# Shaping a Nanobody Interface for a Wgr Family Protein

Target, a Wgr family protein from Gammaproteobacteria: MSDRIQLEPKQGINLMQPWRWENETRWYEVELTQDLFGDWLLVRRWGGLHSRHHGKKTERVFDQHAGLAMVEKIDEERKARKPPYFRMNSKHQ

Starting nanobody, numbered sequentially along the chain: EVQLVESGGGLVQAGGSLRLFCAASGFTVEDYIMAWLRQAPGKRREWVADIYAIGATLYADSVKDRFTISRDNAKNTVSLQMNSLKPEDTAIYFCARLRSFAYPSGRIDDDSVEYWGQGTQVTVSS

Here is the predicted structure of the unmutated complex.
Amino acid sequence: MSDRIQLEPKQGINLMQPWRWENETRWYEVELTQDLFGDWLLVRRWGGLHSRHHGKKTERVFDQHAGLAMVEKIDEERKARKPPYFRMNSKHQ
Amino acid sequence: EVQLVESGGGLVQAGGSLRLFCAASGFTVEDYIMAWLRQAPGKRREWVADIYAIGATLYADSVKDRFTISRDNAKNTVSLQMNSLKPEDTAIYFCARLRSFAYPSGRIDDDSVEYWGQGTQVTVSS
């Protein structure tokens, strides 16, 4: 049996995470991950760039599609904020 | 007006490869979730792959590691590279633009789609 059949990660998603947005004073991050039971979790964190204080929220999502759709919505919401956030894209290859 | 036009379908031997293209007009593919779905004779339409505005891609388990979705933002096209084709891949393949907030279910079905192409036939002979 070929051990290559045991490869499991979804293409692309690992190369994109965490998704990060910043404005002049604040940051926002999202990560989509699985727990040990295979449940999909959307983890969001946010805070001020010059502060150790930050928020965190973890919620279960139905699957990867639901998680990525939520990331899309978050991207739209961050860009629509006043002042707007901009997505940090230097982490991707 | 939004239009999606698929091409590249045809007849291919099992184990072969084929590349589908979807030309979009009326919008920028980079800004939307774009998907391929397929419908085999007598079967329900099923999701195959999607590509998100943020660049992430997902694949149905049945095509994972054989199919690759990509986009060419300069040509405003989405493509589906299909390798190691099987008779089970025989279907009409549809390009689709998905609604931007299809949750909480996350399931990709006809209700997830905002605009459809007309489809292109792929036939894989054994």

All structures and outcomes here come from computation, and none from experiment.

## Step 1

The first substitutions are Tyr52→Asn and Leu58→Ile in CDR2 and Gly106→Arg in CDR3. In the starting design, the initial reference, Tyr52 rests on target Leu68 and Glu72, Leu58 covers Gln64, His65 and Leu68, and Gly106 grazes Asp63, His65 and Ala66.

The predicted interface is far worse than that of the reference. No reliable binding geometry emerges, so the cause is unresolved.

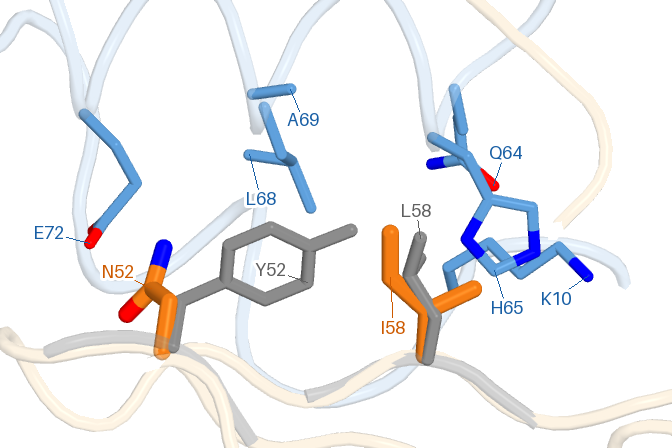
Leu58→Ile and Tyr52→Asn overlaid on the reference pose near target His65, Leu68 and Glu72, with old side chains gray, new ones orange and target residues blue. Here and below, any dashes link polar atoms that lie close in one sampled model; some don't hold up in repeat predictions, and the text doesn't count them.

## Step 2

This step combines Asp50→Ser, Tyr52→His and Ser100→Asn. Beyond the Tyr52 contacts, Asp50 in CDR2 brushes target His65, and Ser100 in CDR3 brushes target Glu76.

The computed verdict is greatly reduced binding. The variant cannot be placed with confidence; a smaller, more polar ring at 52 may cover the target helix poorly.

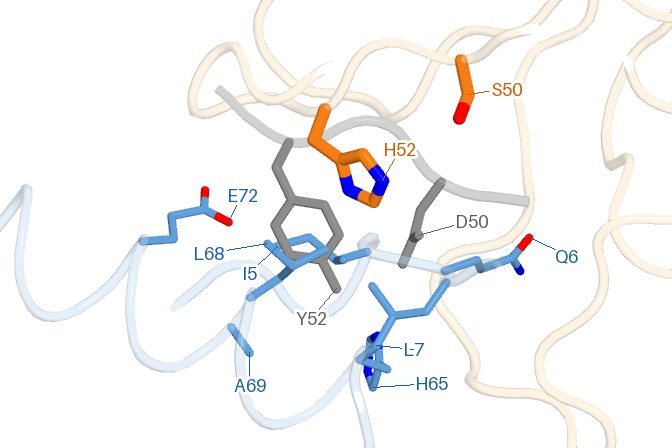
Tyr52→His and Asp50→Ser with target His65, Leu68 and Glu72.

## Step 3

Next come Ile54→Asn in CDR2 and Tyr103→Met in CDR3. Ile54 nestles among target Trp19, Val71, Glu72, Asp75 and Arg87, while Tyr103 meets target Ala69 and Met70.

The variant is predicted to bind far less favorably than the reference. Its placement is uncertain, but a polar amide plausibly suits the nonpolar Trp19 and Val71 badly.

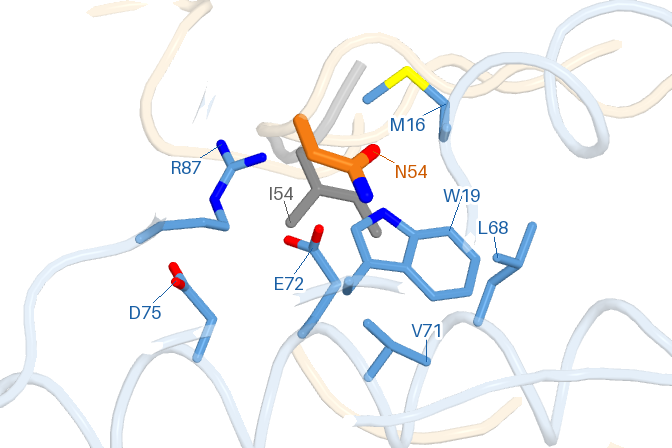
Ile54→Asn overlaid on the reference pose near target Trp19, Val71 and Glu72.

## Step 4

Tyr52→Asn is now paired with Tyr103→Phe. Both tyrosines lie against the target helix, between Leu68 and Glu72.

The modelled interface is about as good as that of the reference, which is retained. The nanobody docks differently, with Asn52 grazing target Gln11 and Phe103 against Val71 and Glu72. This rearrangement may offset the lost ring at 52.

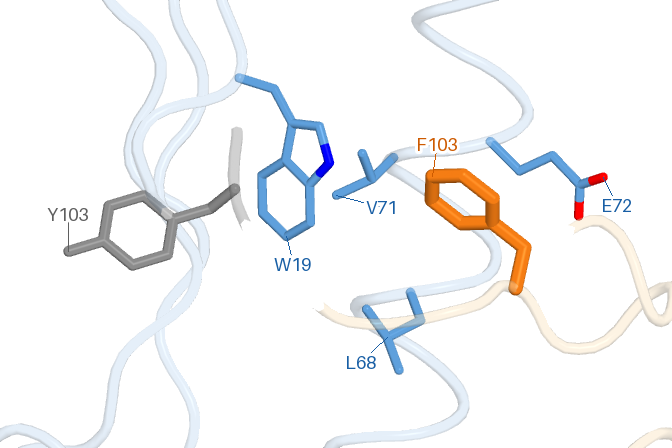
Tyr103→Phe near target Val71 and Glu72, with the old binder overlaid on the new pose.

## Step 5

The substitutions are Ile54→Trp and, in CDR3, Ser105→Arg and Ile108→Leu. Ile54 occupies the patch around target Trp19, Ser105 skims Phe62, Asp63 and Ala66, and Ile108 leans on His65.

The prediction is sharply reduced binding, with no dependable pose. Tryptophan may be too bulky at 54, although its effect is not isolated.

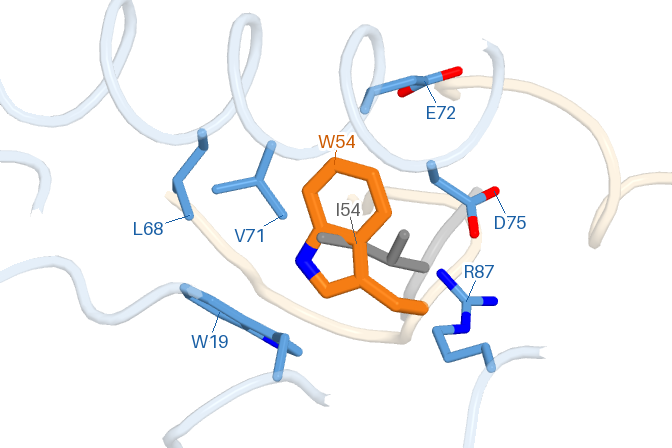
Ile54→Trp with target Trp19, Val71 and Arg87.

## Step 6

Ile54→Val accompanies Asp109→Thr in CDR3. Besides its side-chain packing, Ile54 makes a backbone hydrogen bond to target Glu72; Asp109 has no lasting target contact.

This variant is predicted to bind more favorably and becomes the reference. Val54 preserves the isoleucine's contacts and adds a backbone hydrogen bond to target Trp19, while Thr109 stays off the interface. A smaller branched side chain may let the backbone approach more closely, though Thr109 could contribute indirectly.

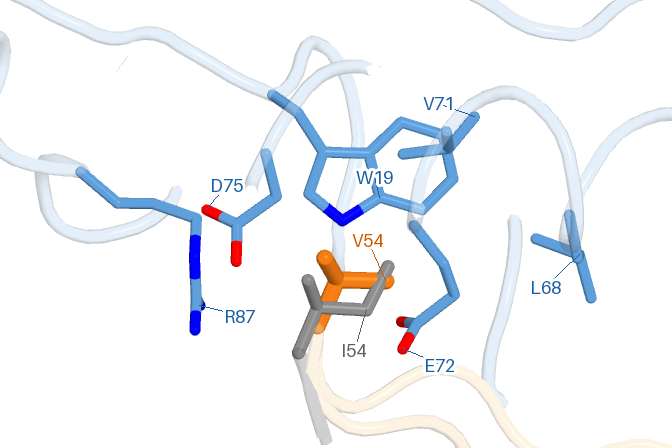
Ile54→Val with target Trp19, Val71 and Glu72.

## Step 7

CDR3 receives Tyr103→Asn, Ser105→Phe and Gly106→Ala. In the reference, Tyr103 lies on target His65 and Ala69, Ser105 grazes Phe62 and Asp63, and the Gly106 backbone hydrogen-bonds to His65.

The computed interface is likely worse than that of the reference. The nanobody shifts, Asn103 and Ala106 lose steady contact, and Phe105 only brushes target Phe62. Losing both holds on His65 probably accounts for the decline.

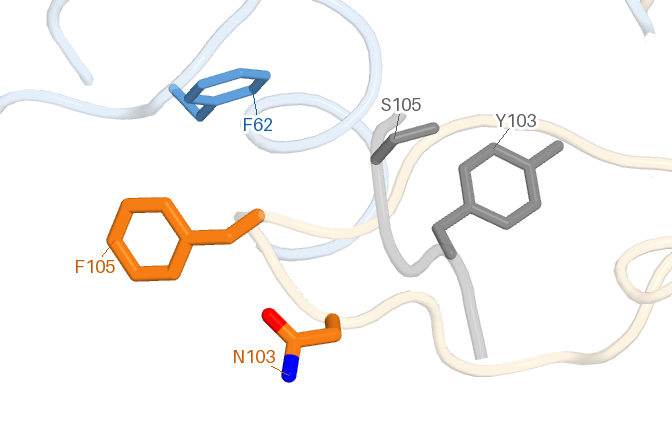
Tyr103→Asn and Ser105→Phe with target Phe62, the old binder overlaid on the new pose.

## Step 8

This step makes Ile51→Arg, Leu58→Ala and Ser100→Arg. Ile51 in CDR2 has no steady target partner, Leu58 covers target Gln64, His65 and Leu68, and Ser100 just reaches Glu76.

The predicted verdict is reduced binding. In a shifted pose, Arg51 hydrogen-bonds to the backbone of target His92 and Gln93, and binder Phe101 gains contact with Glu72 and Lys73. Ala58 merely grazes target Gly12, and Arg100 still hardly engages Glu76. The gains apparently fail to repay the lost leucine packing.

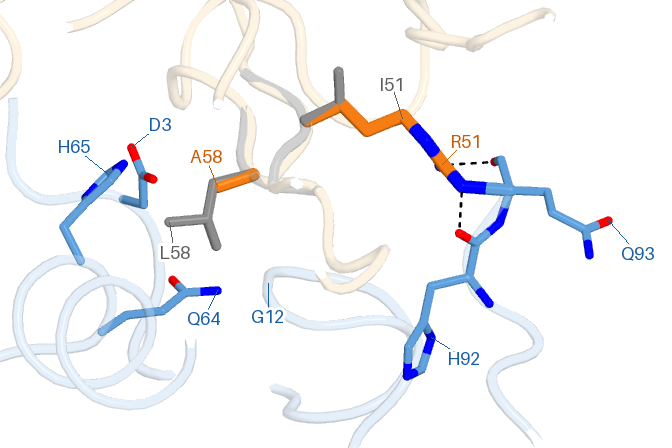
Leu58→Ala and Ile51→Arg near target Gly12, His92 and Gln93, with the old binder overlaid on the new pose.

## Step 9

Tyr52→Trp joins Ser100→Lys and Ser105→Arg. Tyr52 rests on target Leu68 and Glu72, while the serines make only glancing contacts.

The variant is predicted to bind more favorably than the reference and replaces it. Trp52 spans target His65, Leu68, Ala69 and Glu72, and Lys100 forms a salt bridge with Glu76. Arg105 only grazes target Phe62, and binder Ile33 loses its packing against Glu72. The broader ring and the charge pair are plausible sources of the gain, in unknown proportions.

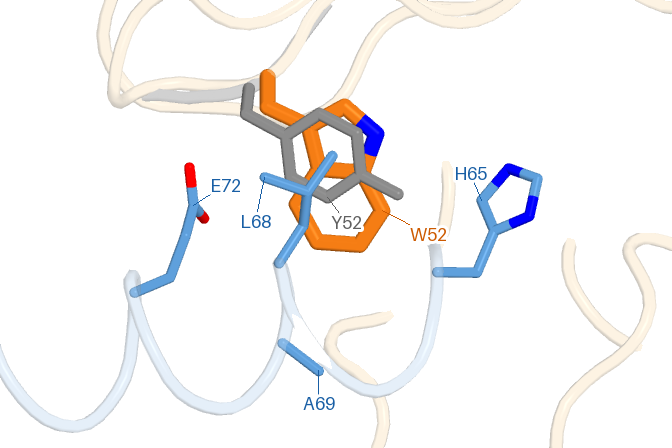
Tyr52→Trp with target His65, Leu68, Ala69 and Glu72.

## Step 10

Asp50→Leu and Trp52→Asp alter CDR2. Asp50 now hydrogen-bonds to target His65, on the helix face that Trp52 covers.

The predicted interface falls far below that of the reference, and no trustworthy pose results. Leucine cannot supply that side-chain hydrogen bond, and Asp52 may both give up packing and repel target Glu72.

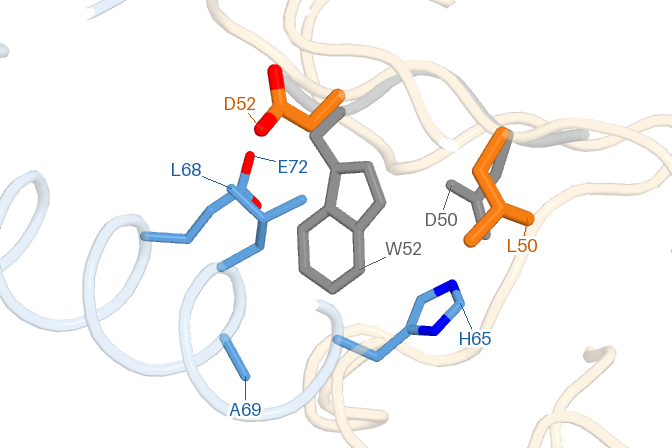
Trp52→Asp and Asp50→Leu overlaid on the reference pose near target His65 and Glu72.

## Step 11

The substitutions are Trp52→Ile, Ala56→Leu and Lys100→His. Trp52 covers the target helix, Ala56 in CDR2 touches target Ile13 and Leu68, and Lys100 pairs with Glu76.

The computed verdict is much weaker binding. Without a credible pose, reduced coverage at 52, crowding at 56 and lost charge at 100 all remain possible causes.

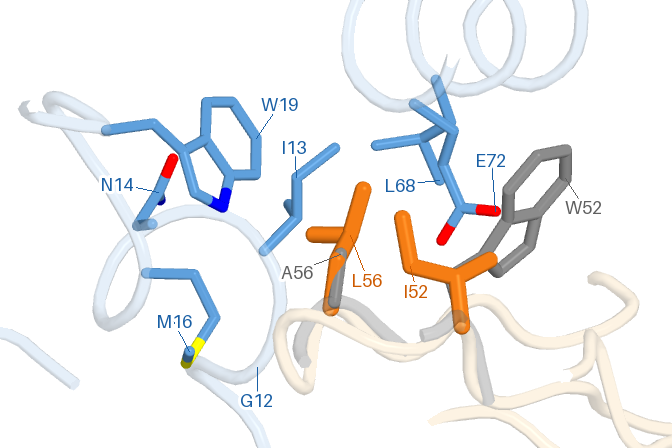
Ala56→Leu and Trp52→Ile overlaid on the reference pose near target Ile13, Trp19 and Leu68.

## Step 12

Ala53→Ser in CDR2 comes with Pro104→Tyr and Arg107→Pro in CDR3. The Ala53 backbone hydrogen-bonds to target Glu72, Pro104 skims Phe62 and Ala66, and Arg107 has no persistent contact.

The modelled variant is expected to bind more favorably and becomes the reference. As the pose shifts, Tyr104 settles on target His65 and Ala69, Pro107 grazes His65, and the Ser53 backbone also bonds to Arg87. Binder Arg105 now packs against Phe62, and Gly106 gains a backbone hydrogen bond to Asp63. Moving the proline and adding a ring may together seat CDR3 better.

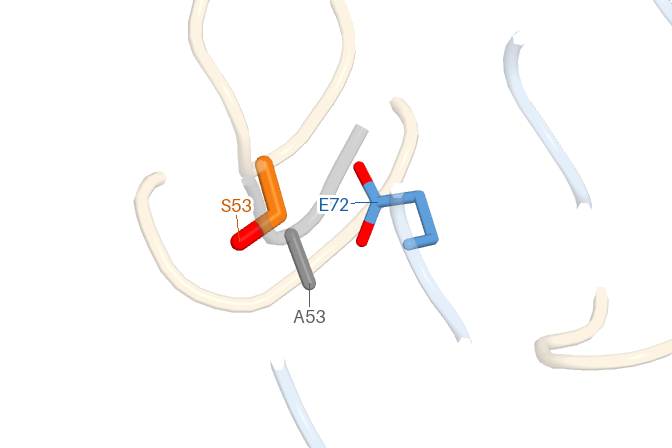
Ala53→Ser with target Glu72.

## Step 13

This step applies Ser53→Ala, Thr57→Lys and Arg99→Lys. The Ser53 backbone bonds to target Glu72 and Arg87. Thr57 in CDR2 touches target Gln11 and hydrogen-bonds to its backbone; Arg99 in CDR3 lacks a steady partner.

The predicted interface roughly equals that of the reference, which stays. Ala53 keeps both backbone bonds, and neither lysine engages the target steadily. The serine hydroxyl and the Gln11 contact therefore appear dispensable.

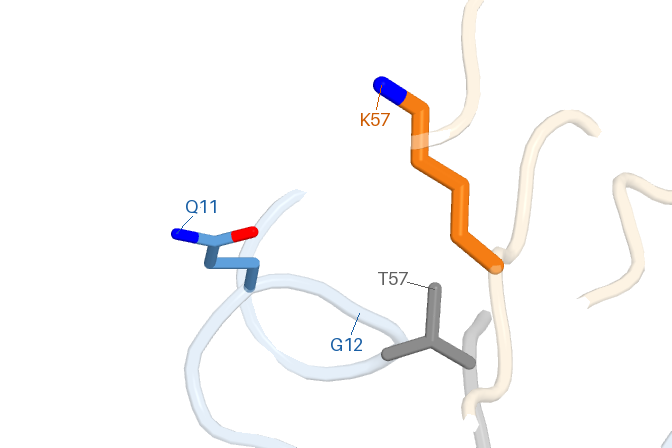
Thr57→Lys with target Gln11 and Gly12.

## Step 14

Gly55→Tyr and Arg105→Tyr introduce aromatic rings. Gly55 in CDR2 lightly touches target Gln11 and Met16, and Arg105 lies against Phe62.

The prediction is greatly reduced binding. Tyr55 reaches target Met16, Arg87 and Lys91, and binder Tyr103 and Tyr104 gain contacts in a shifted pose. However, Tyr105 disengages, and binder Ser53 and Val54 lose their backbone bonds to Glu72. Bulk at 55 may pry CDR2 away from the helix.

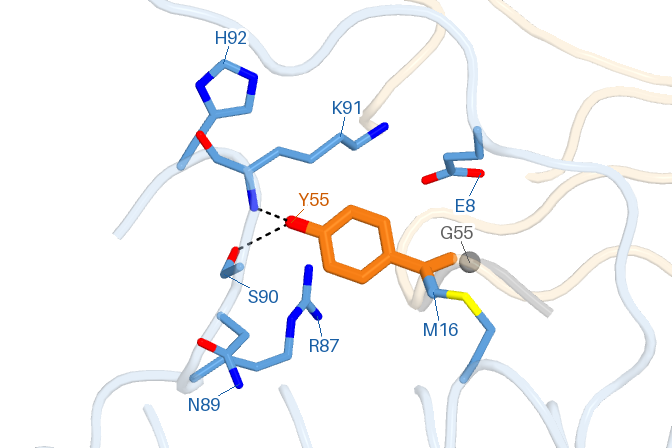
Gly55→Tyr with target Met16, Arg87 and Lys91.

## Step 15

CDR3 receives Tyr104→Asn and Gly106→Tyr. Tyr104 covers target His65 and Ala69, and the Gly106 backbone bonds to Asp63 and His65.

The variant is predicted to bind much less favorably than the reference. The pose shifts, both new residues make only faint contacts, and binder Lys100 loses its salt bridge to Glu76. The loop probably depends on the ring at 104, the compactness of glycine at 106, or both.

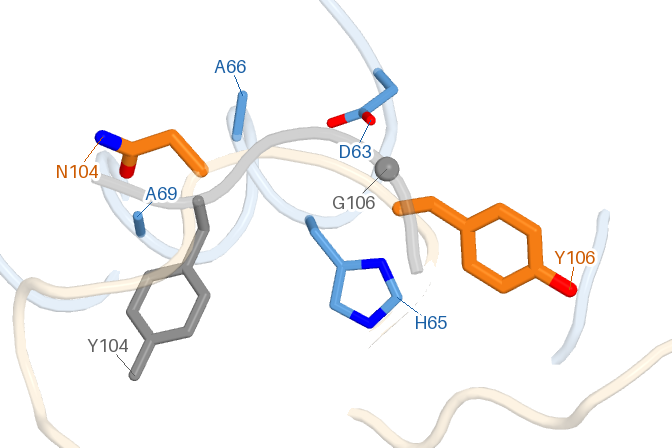
Tyr104→Asn and Gly106→Tyr with target Asp63, His65, Ala66 and Ala69.

## Step 16

Next are Ala56→Glu, Arg105→Ser and Gly106→Asn. Ala56 sits among target Ile13, Trp19 and Leu68, Arg105 meets Phe62, and Gly106 bonds to Asp63 and His65.

The computed interface is far poorer than that of the reference. After a shift, Glu56 retains only target Leu68, Ser105 grazes His65, and Asn106 rests on His65 without the backbone bonds. A charge in a nonpolar patch and a loosened CDR3 may both contribute.

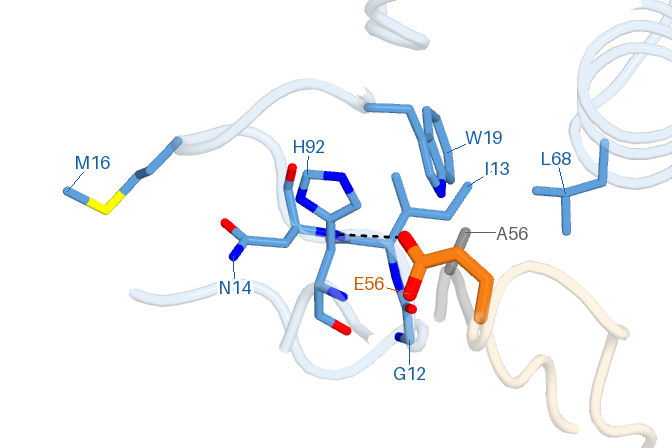
Ala56→Glu with target Ile13, Trp19 and Leu68.

## Step 17

Ile33→Tyr in CDR1 joins Gly55→Thr and Thr57→Asn. Ile33 skims target Glu72, Gly55 brushes Gln11 and Met16, and Thr57 bonds to the Gln11 backbone.

The modelled verdict is severely reduced binding, with no reliable placement. Since position 57 tolerates lysine in step 13, added bulk at 33 or 55 is the likelier cause.

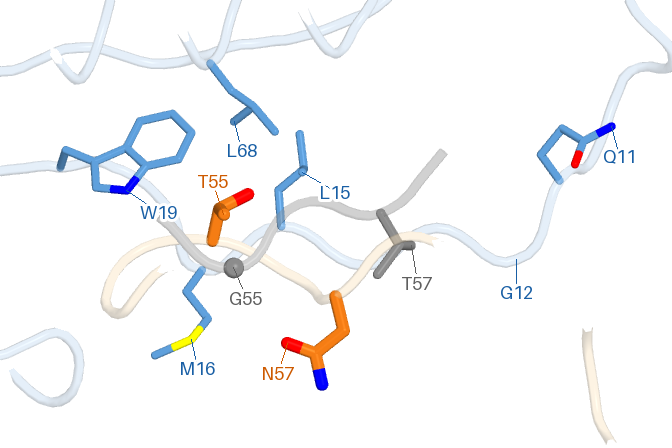
Gly55→Thr and Thr57→Asn with target Gln11, Gly12 and Met16.

## Step 18

Asp50→Tyr and Tyr59→Gln both lie in CDR2. Asp50 hydrogen-bonds to target His65, whereas Tyr59 has no stable target contact.

The variant is expected to bind far less favorably than the reference. The nanobody shifts, Tyr50 loses contact, and Gln59 skims target Lys10 to Gly12. Binder Trp47 and Tyr104 leave His65, and Leu58 leaves Gln64. Binder Glu30 and Thr57 form new bonds to target Arg87 and Asn14, respectively, but binder Arg71 approaches the like-charged Arg87. Tyrosine at 50 may disrupt the cluster around His65.

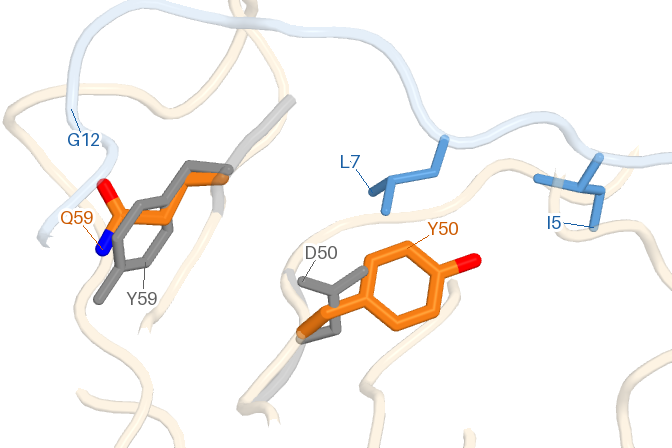
Asp50→Tyr and Tyr59→Gln near target Ile5, Leu7 and Gly12, with the old binder overlaid on the new pose.

## Step 19

The substitutions are Ser53→Asn, Leu58→Tyr and Phe101→His. Ser53 bonds through its backbone to target Glu72 and Arg87, Leu58 covers Gln64, His65 and Leu68, and Phe101 in CDR3 leans on Glu76.

The predicted interface is far worse than that of the reference. No convincing pose is available to explain this, though tyrosine may overfill the leucine's site.

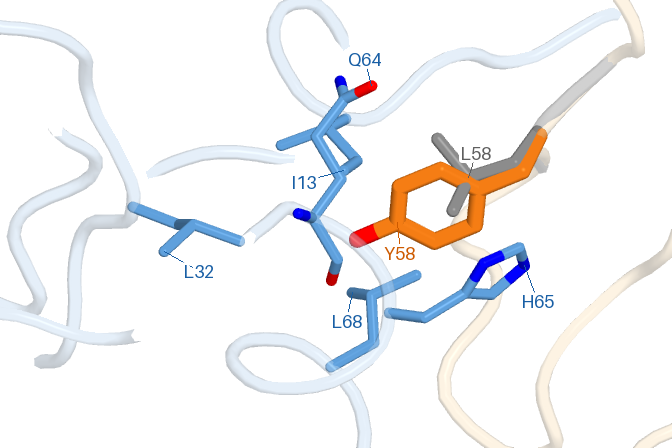
Leu58→Tyr overlaid on the reference pose near target Gln64, His65 and Leu68.

## The resulting design

The best design comes from step 12 and is predicted to bind far better than the start. It carries Ile54→Val and Asp109→Thr from step 6; Tyr52→Trp, Ser100→Lys and Ser105→Arg from step 9; and Ala53→Ser, Pro104→Tyr and Arg107→Pro from step 12.

Its sequence: EVQLVESGGGLVQAGGSLRLFCAASGFTVEDYIMAWLRQAPGKRREWVADIWSVGATLYADSVKDRFTISRDNAKNTVSLQMNSLKPEDTAIYFCARLRKFAYYRGPITDDSVEYWGQGTQVTVSS

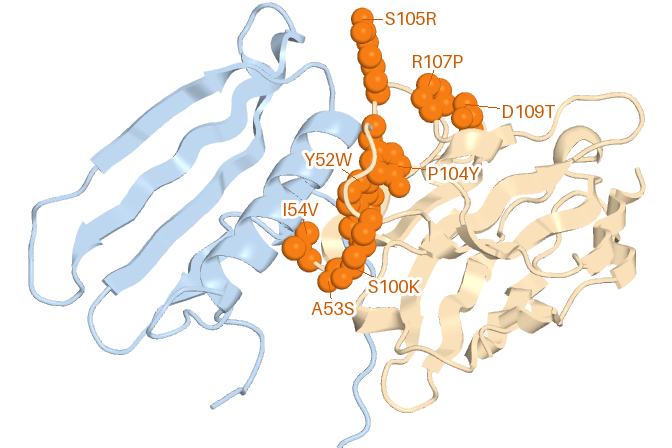
The whole complex, with the target pale blue, the binder pale orange and side chains differing from the start as orange spheres.

## What this target wants

The predictions favor covering the target helix from His65 to Glu76 with CDR2 and CDR3. Aromatic rings at binder positions 52 and 104 lie along it, with leucine at 58 alongside. Binder Asp50 hydrogen-bonds to target His65, which binder Trp47 and Ile108 also flank, and Lys100 complements target Glu76. At the edge, framework Arg71 pairs with target Glu8.

Near target Trp19, the models prefer compact nonpolar side chains, valine at 54 and alanine at 56. Glycines at 55 and 106 appear to let the loops form backbone hydrogen bonds to target Glu72, Asp63 and His65. Every variant replacing either glycine fares worse, although always alongside other substitutions.

With the same caution, the predictions argue against polarity or bulk at 54 and 56, negative charge at 52, and replacing Asp50 or Leu58. New peripheral contacts seem a poor trade for those on the helix.